User: How can a nanobody's loops grip a helical surface that mixes small hydrophobic patches with polar and charged side chains? The target is a tetratricopeptide repeat protein from Enterobacteriaceae.

Target: VRFPNSLDEVQMLQSLGDSAFARYLLGCFWYSKRRYDEAVSCWRETLEKSPDYAPAHRLLGVYSWNKQQDATQALAYLQSAVALEPDNARFLFELDFFQKLLARPVHERLTTLVERKAVVLKRDDLTAELLSLWNASGHYADAAAILDTRVF

Starting nanobody: QVQLQESGGGLVQAGGSLRLSCTASGRTFIINTMGWFRQAPGKDREFVAAITWADGRTDNAGSVKGRFTISRDNAKNTVYLQMNSLKPEDTAVYYCAASEIIGSRRLSQYPYWGQGTQVTVSS

A model of the two together, with the target as the first chain:
């Protein structure tokens, strides 16, 4: 989206009012334009209006890593998003992916995934990660039990 | 599982000070926020103060703003509540609490609790 098209889109997003959703979308727009200060400001406003708006927690985590290289803050926000929407398999996948990227201990990753095992099993990619972690830590019976119940 | 242990409560005269401590153990890597709640006799448990573990940002209830300061020691997995200019209405059982969620004052968003420590402020 370029500046001329960006102005029209900004005006439309601003016309959606001051809801948490409208502020969230405006932040996403600014982020796509590499206007990071504006994006973060919008997401902070989202959280002022709705402190438990999980997508904003997720995007502040993404920003923290991609633009600030702040691993601690990124993990905190992603974990907060998962805690706010514990049934969201995409958020859980992103959290584990980021923990893996940052070489977090196997036992921490396992604890996180096992605690939400029902959510993990909704996605093949998360199930594969859980199996990999169980095998790496010697929990072969746990891994085998899942393989016995799945079609391969 | 997270375990929380409070200490530092006691009896103090109005105008005095106390420092409460709360140490976390167990799965401490999941903690994003630690906080203090209090429950006076016959009243509901209420928010006092919280600190975000990663960046140290603090949030204080209006009734204690300027008098209470929450702080942390990451190396010891410990948070502190410095309570100055204590008043008889500060008399309560003080509870340490922990959450995986950033920036909440809501009691329902804190799944981990200590057993509480009594603070009594005499006139």
């Amino acid at each position: 989206v370029r500046f001329p098209n960006s102005l029209d889109e900004v005006q439309m997003l601003q016309s959606l009012g001051d809801s948490a959703f409208a502020r969230y979308l405006l932040g996403c727009f600014w982020y796509s334009k590499r206007r990071y200060d504006e994006a973060v400001s919008c997401w902070r406003e989202t959280l002022e209006k709705s402190p438990d708006y999980a997508p904003a927690h997720r995007l502040l985590g993404v920003y923290s890593w991609n633009k600030q290289q702040d691993a601690t803050q990124a993990l905190a926000y992603l974990q907060s998003a998962v805690a706010l929407e514990p049934d969201n398999a995409r958020f859980l996948f992103e959290l584990d992916f980021f923990q893996k990227l940052l070489a977090r201990p196997v036992h921490e990753r396992l604890t996180t995934l096992v605690e939400r095992k029902a959510v993990v099993l909704k996605r093949d990619d998360l199930t594969a990660e859980l199996l990999s972690l169980w095998n790496a830590s010697g929990h072969y019976a746990d891994a085998a039990a899942i393989l016995d119940t799945r079609v391969f | 599982q997270v375990q929380l242990q409070e200490s530092g409560g006691g009896l103090v005269q109005a105008g005095g000070s106390l420092r409460l401590s709360c140490t976390a153990s167990g799965r401490t890597f999941i903690i994003n926020t630690m906080g203090w709640f209090r429950q006076a006799p016959g009243k509901d448990r209420e928010f006092v103060a919280a600190i975000t573990w990663a960046d140290g940002r603090t949030d204080n209830a209006g009734s204690v703003k300027g008098r209470f300061t929450i702080s942390r020691d990451n190396a010891k997995n410990t948070v502190y509540l410095q309570m100055n200019s204590l008043k008889p209405e500060d008399t309560a059982v003080y509870y340490c609490a922990a959450s995986e969620i950033i920036g909440s004052r809501r009691l329902s968003q804190y799944p981990y609790w200590g057993q509480g420590t009594q603070v009594t402020v005499s006139s």

Reply: The loops must cover greasy surface while accommodating the polar groups around it. All structures and binding effects here are computed, not measured, and reflect how a model judges the interface. Numbering is sequential along each chain, with no antibody scheme.

In the binder's CDR1, R27 and F29 lie against target T111, R27 pairs with target E115, and N32 rests on target A76. In CDR3, I101 and I102 cover the target helix from A76 to L84, while E100 and R106 form salt bridges with target R116 and D52, respectively.

User: What does E100D do in CDR3?

Reply: This variant is predicted to bind more weakly. Binder E100 pairs with target R116 but also sits near the like-charged E115. The shorter aspartate keeps the salt bridge, avoids E115 and rests on target A83, so the contacts leave the decline unexplained.

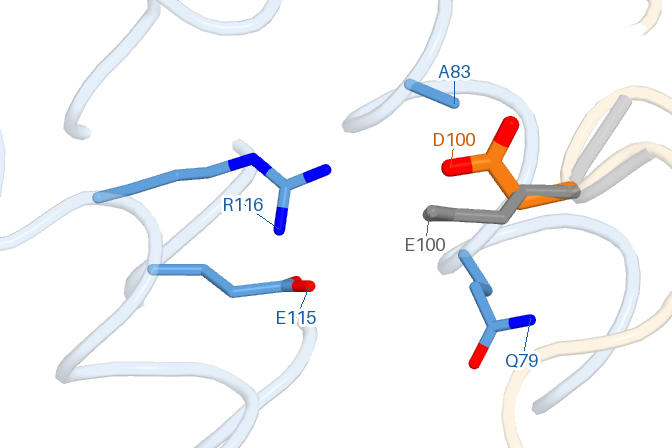
E100D near target A83, E115 and R116, with the old side chain gray, the new one orange and target residues blue. Throughout, dashed lines are the polar contacts of just the one model drawn; only those that persist from model to model count as bonds in the text.

User: And E100Y?

Reply: It is a poorer predicted binder than the start. The nanobody adopts another pose, in which the tyrosine lies against target P51 and H57 and hydrogen-bonds to D52, with no link to R116. The ring may be too bulky for the original spot.

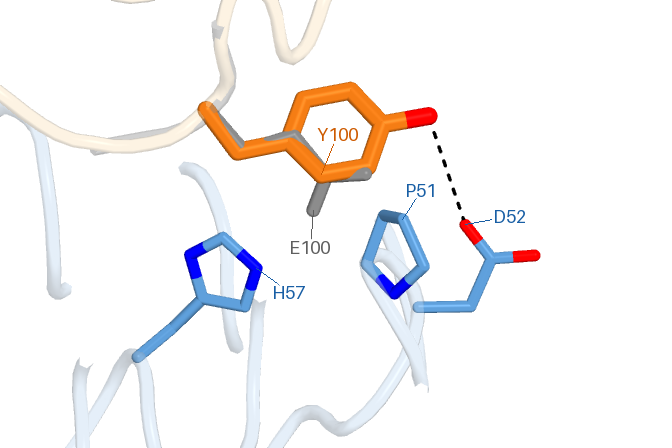
E100Y with target P51, D52 and H57, the old binder laid onto the new pose.

User: What about E100D, I101D and R106K together?

Reply: Predicted affinity is far lower, and the model cannot place the nanobody reliably. I101D puts a charge where isoleucine covers target A83 and L84, which is plausibly costly. But both salt-bridging residues change too, so the blame cannot be assigned.

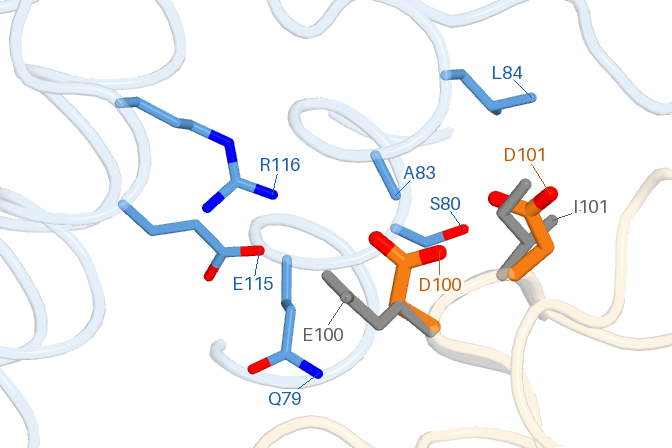
I101D and E100D laid onto the earlier pose, near target A83, L84 and R116.

User: How does F29M fare in CDR1?

Reply: Predicted binding is about the same, and the starting sequence remains the working design. Phenylalanine lies against target E108 and T111, while methionine keeps only E108. A long, flexible hydrophobic chain seems an adequate substitute for the ring.

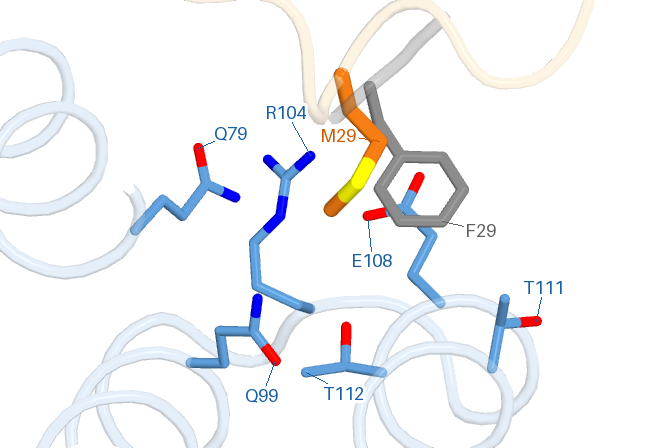
F29M beside target E108 and T111.

User: And I31V, in the same loop?

Reply: The calculation is essentially indifferent, so I31 stays. Either side chain only grazes target Q79, which probably explains why losing one carbon matters so little.

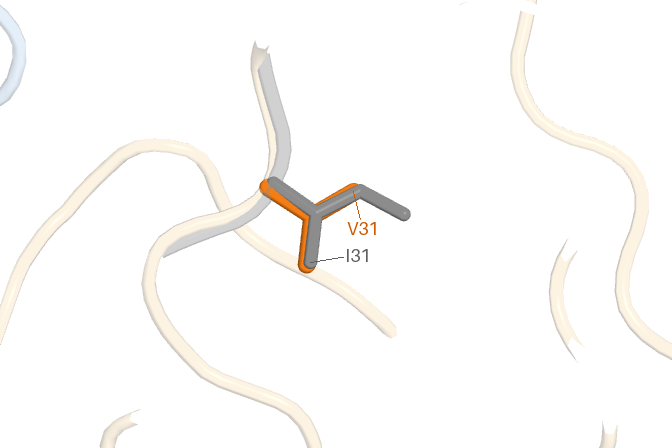
I31V, with no target residue close enough to draw.

User: What happens with I30L?

Reply: This replacement is predicted to boost binding and enters the working design. Both residues hydrogen-bond to target Q79 through the backbone, and binder R27 actually loses its salt bridge to target E115. Moving the side chain's branch point may let the loop settle better, but the contacts do not account for the gain.

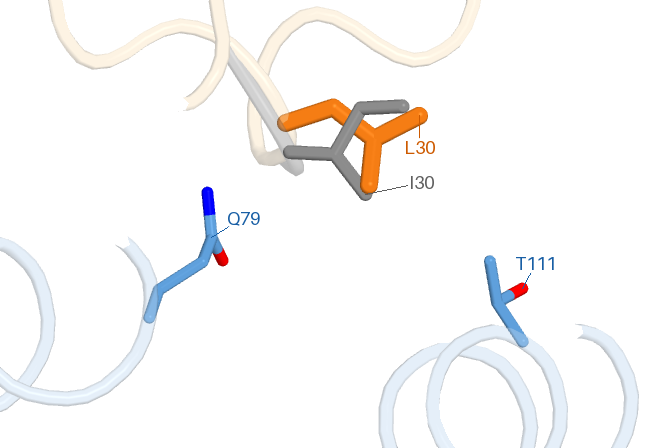
I30L near target Q79 and T111.

User: With L30 in place, what does E100Q do?

Reply: The variant is predicted to bind more tightly, and Q100 is kept. Glutamine removes the negative charge near target E115 and lightly touches target A76, Q79, S80, A83 and R116. Target Q79 also changes its hydrogen-bond partner, from the backbone of binder L30 to binder N32.

Relief of repulsion may help, though aspartate also avoids E115 and fares worse. With the tyrosine result, that suggests a preference for a neutral side chain of about glutamate's size.

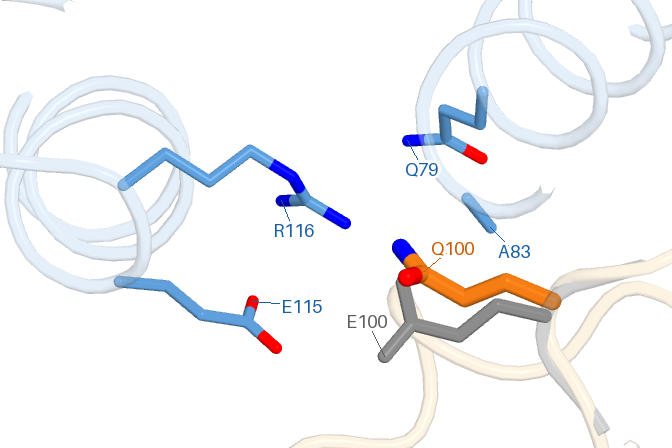
E100Q among target Q79, A83, E115 and R116.

User: What about T58K in CDR2?

Reply: Predicted affinity is little changed, and the working design keeps T58. Neither residue makes lasting contact with the target, so the added charge has no evident partner.

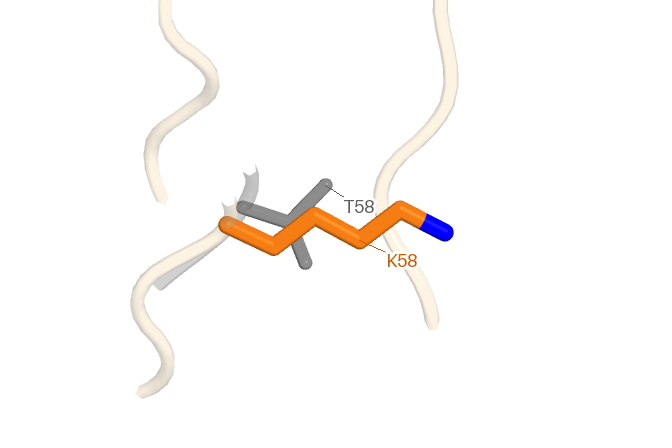
T58K, with no target residue close enough to draw.

User: Suppose F29Y, L30G and Q109H come together?

Reply: The combination is strongly disfavored by the calculation. Tyrosine stays on target E108 and adds a hydrogen bond to target Q99, but gives up T111. Glycine trades leucine's light touch on T111 for one on Q79, and may loosen CDR1. In CDR3, histidine brushes target D52 and L84 just as glutamine does. The CDR1 changes look more suspect, but neither is tested alone.

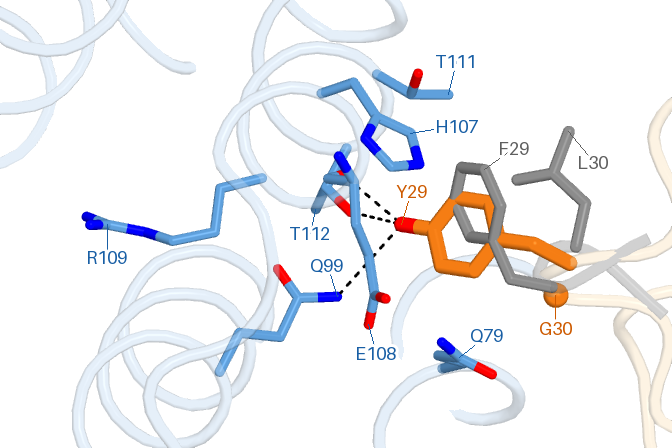
F29Y and L30G near target Q79, Q99, E108 and T111.

User: And F29I with D55L and I101V?

Reply: This is a much poorer predicted binder, with no dependable binding position. It removes the ring on target E108 and T111, shortens the side chain on A83 and L84, and puts a greasy CDR2 residue where aspartate skims target Q73 and Y77. Any of these could contribute.

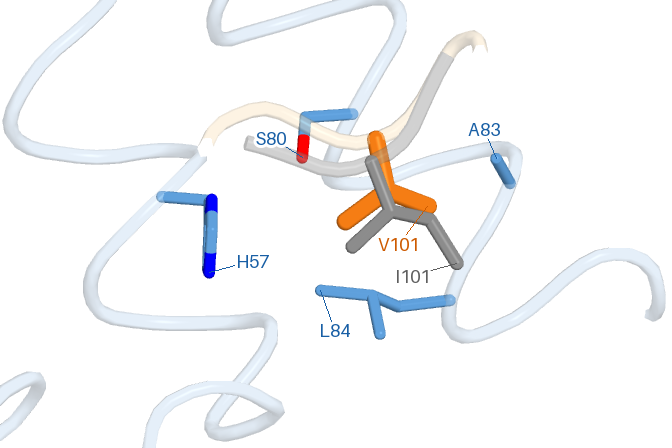
I101V laid onto the earlier pose, near target S80, A83 and L84.

User: What about three leucines, F29L, Q100L and I101L?

Reply: The variant is predicted to bind far more weakly, and its placement is again uncertain. Positions 29 and 101 stay hydrophobic but change shape, while position 100 loses its amide near target R116. Hydrophobic character alone is apparently insufficient across these three sites, though their separate effects are unknown.

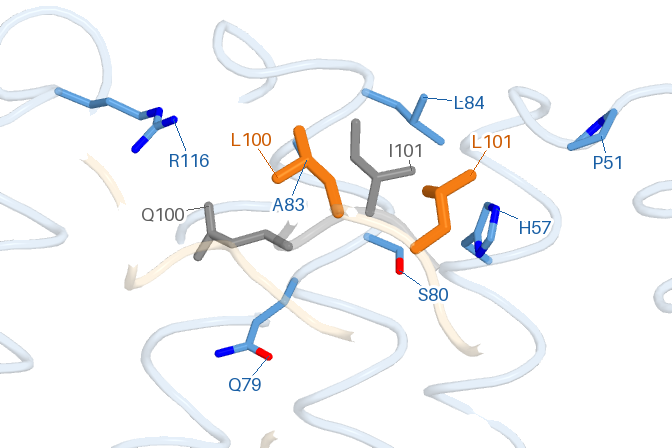
I101L and Q100L near target A83, L84 and R116.

User: How do N32H, G103I and R106F fare as a set?

Reply: They are predicted to diminish binding greatly, and the pose changes. Asparagine hydrogen-bonds to target Q79 and the backbone of A76, whereas histidine lies on A76 and Y77 and bonds to S80. R106F removes the salt bridge to target D52, and G103I replaces a flexible residue that skirts target P51. Neither new hydrophobic side chain finds a stable contact, but no single replacement can be singled out.

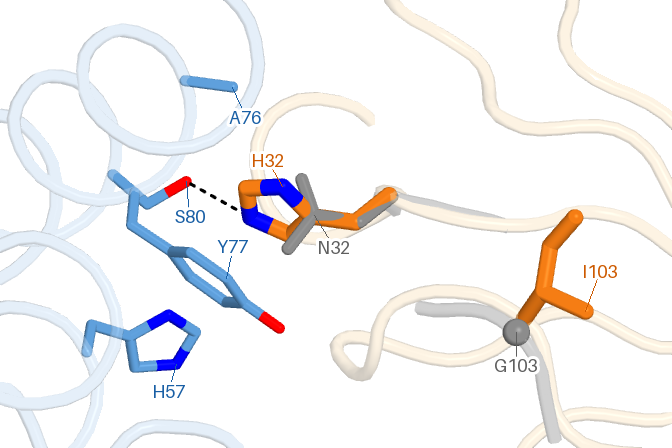
N32H and G103I near target A76, Y77 and S80, the old binder laid onto the new pose.

User: And R27E, W53L and S108E?

Reply: Predicted affinity is higher, and all three join the working design. Binder R27 lies on target T111, whereas the glutamate only grazes H107. Positions 53 and 108, in CDR2 and CDR3, have no persistent target contact before or after.

Two hydrogen bonds appear elsewhere, from the backbone of binder F29 to target Q79 and from binder Q100 to target R116. The benefit may therefore come indirectly, through how the loops sit, and it belongs to the set as a whole.

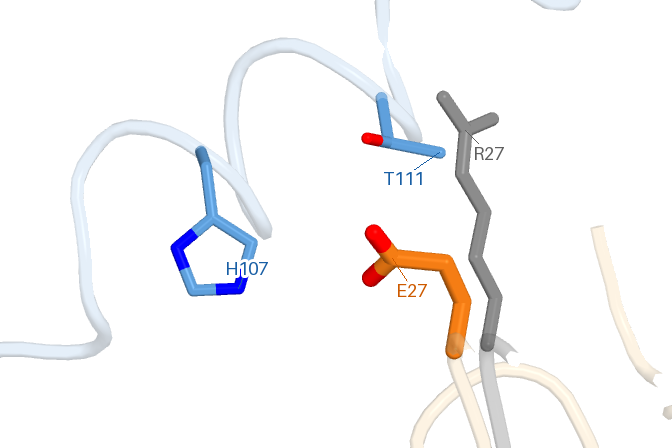
R27E near target H107 and T111.

User: What does N32Q do to that design?

Reply: It is disfavored by the calculation. Glutamine still rests on target A76 and bonds to Q79, but loses asparagine's hydrogen bond to the A76 backbone. The F29 backbone bond to Q79 and the Q100 bond to R116 also vanish, although Q100 now leans on target A83. One extra carbon seems to put the amide out of register.

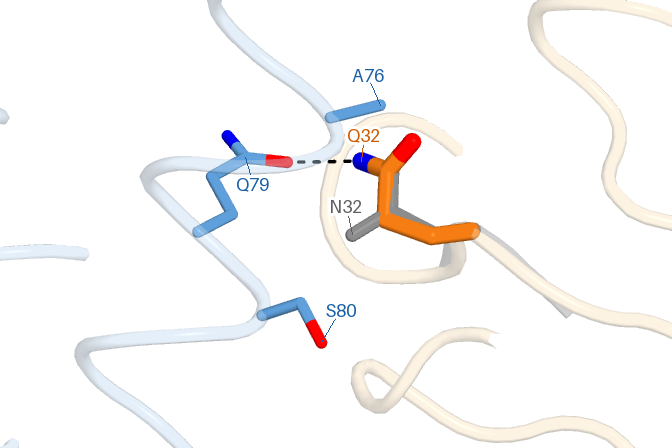
N32Q beside target A76, Q79 and S80.

User: And N32P?

Reply: This variant is predicted to bind much more weakly. Proline still touches target A76 but makes neither of asparagine's hydrogen bonds, and binder Q100 loses its bond to target R116. With no side-chain amide and a constrained backbone, proline probably costs both polar anchoring and loop shape.

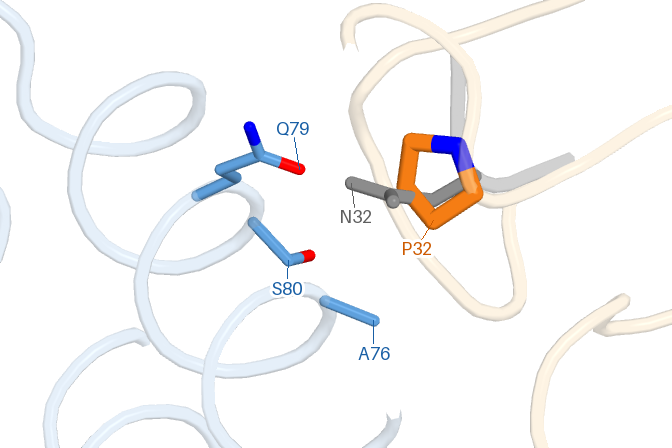
N32P beside target A76, Q79 and S80.

User: What about F29T?

Reply: It is a poorer predicted binder than the working design. Phenylalanine covers target E108 and T111 and bonds to Q79 through its backbone, while threonine merely brushes Q79. Binder L30 also comes away from T111. Threonine is probably too short to fill the space.

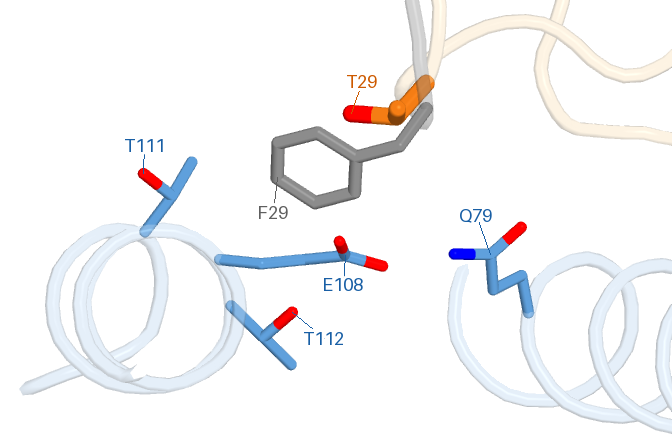
F29T near target Q79, E108 and T111.

User: And F29K?

Reply: Predicted affinity is lower. Lysine loses phenylalanine's contacts and brings its positive charge close to target R104 instead of pairing with E108. Binder L30 leaves target T111, and Q100 loses its bond to R116. Since methionine is tolerated in the starting design, the position seems to need nonpolar bulk as well as length.

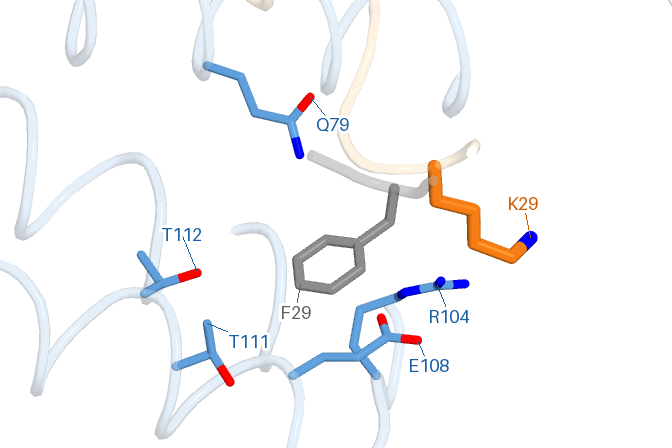
F29K near target R104, E108 and T111.

User: Which design is best overall?

Reply: The one carrying R27E, I30L, W53L, E100Q and S108E. It is predicted to bind far more tightly than the start, and its interface is modelled with confidence.

Final nanobody: QVQLQESGGGLVQAGGSLRLSCTASGETFLINTMGWFRQAPGKDREFVAAITLADGRTDNAGSVKGRFTISRDNAKNTVYLQMNSLKPEDTAVYYCAASQIIGSRRLEQYPYWGQGTQVTVSS

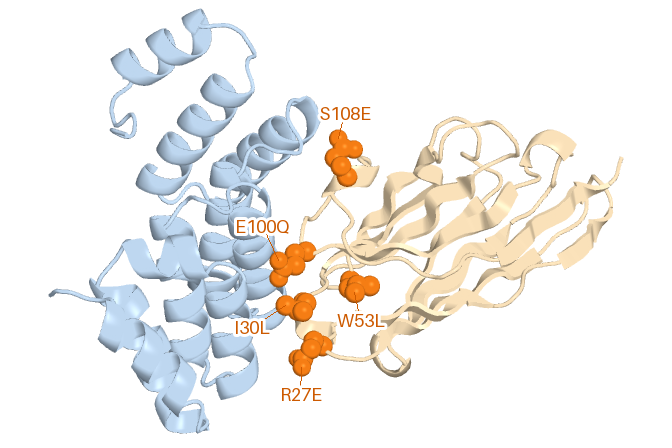
The final complex, with the target pale blue, the binder pale orange and side chains that differ from the start as orange spheres.

User: What does this target want from a binder?

Reply: The predictions favor hydrophobic cover held in place by well-fitted polar groups. In CDR1, that means a large nonpolar residue at 29 against target E108 and T111, leucine at 30 on T111, and asparagine at 32, bonding to target Q79 and the A76 backbone. In CDR3, glutamine is preferred at 100, reaching target R116 without bringing a negative charge near E115.

The best model also has binder I101 on target A83 and L84, I102 on A76, Y77 and S80, A54 on T72 and Q73, and both R106 and Q109 engaging D52. None is varied alone, so their individual importance is inferred from the structure. Binder R57 remains near the like-charged target R44, at an untested cost.

The calculations argue against threonine or lysine at 29, glutamine or proline at 32, and an acid or tyrosine at 100. Positions 31 and 58 tolerate the replacements tried, but every combination that alters I101, R106 or both is strongly disfavored, so those two are best left intact.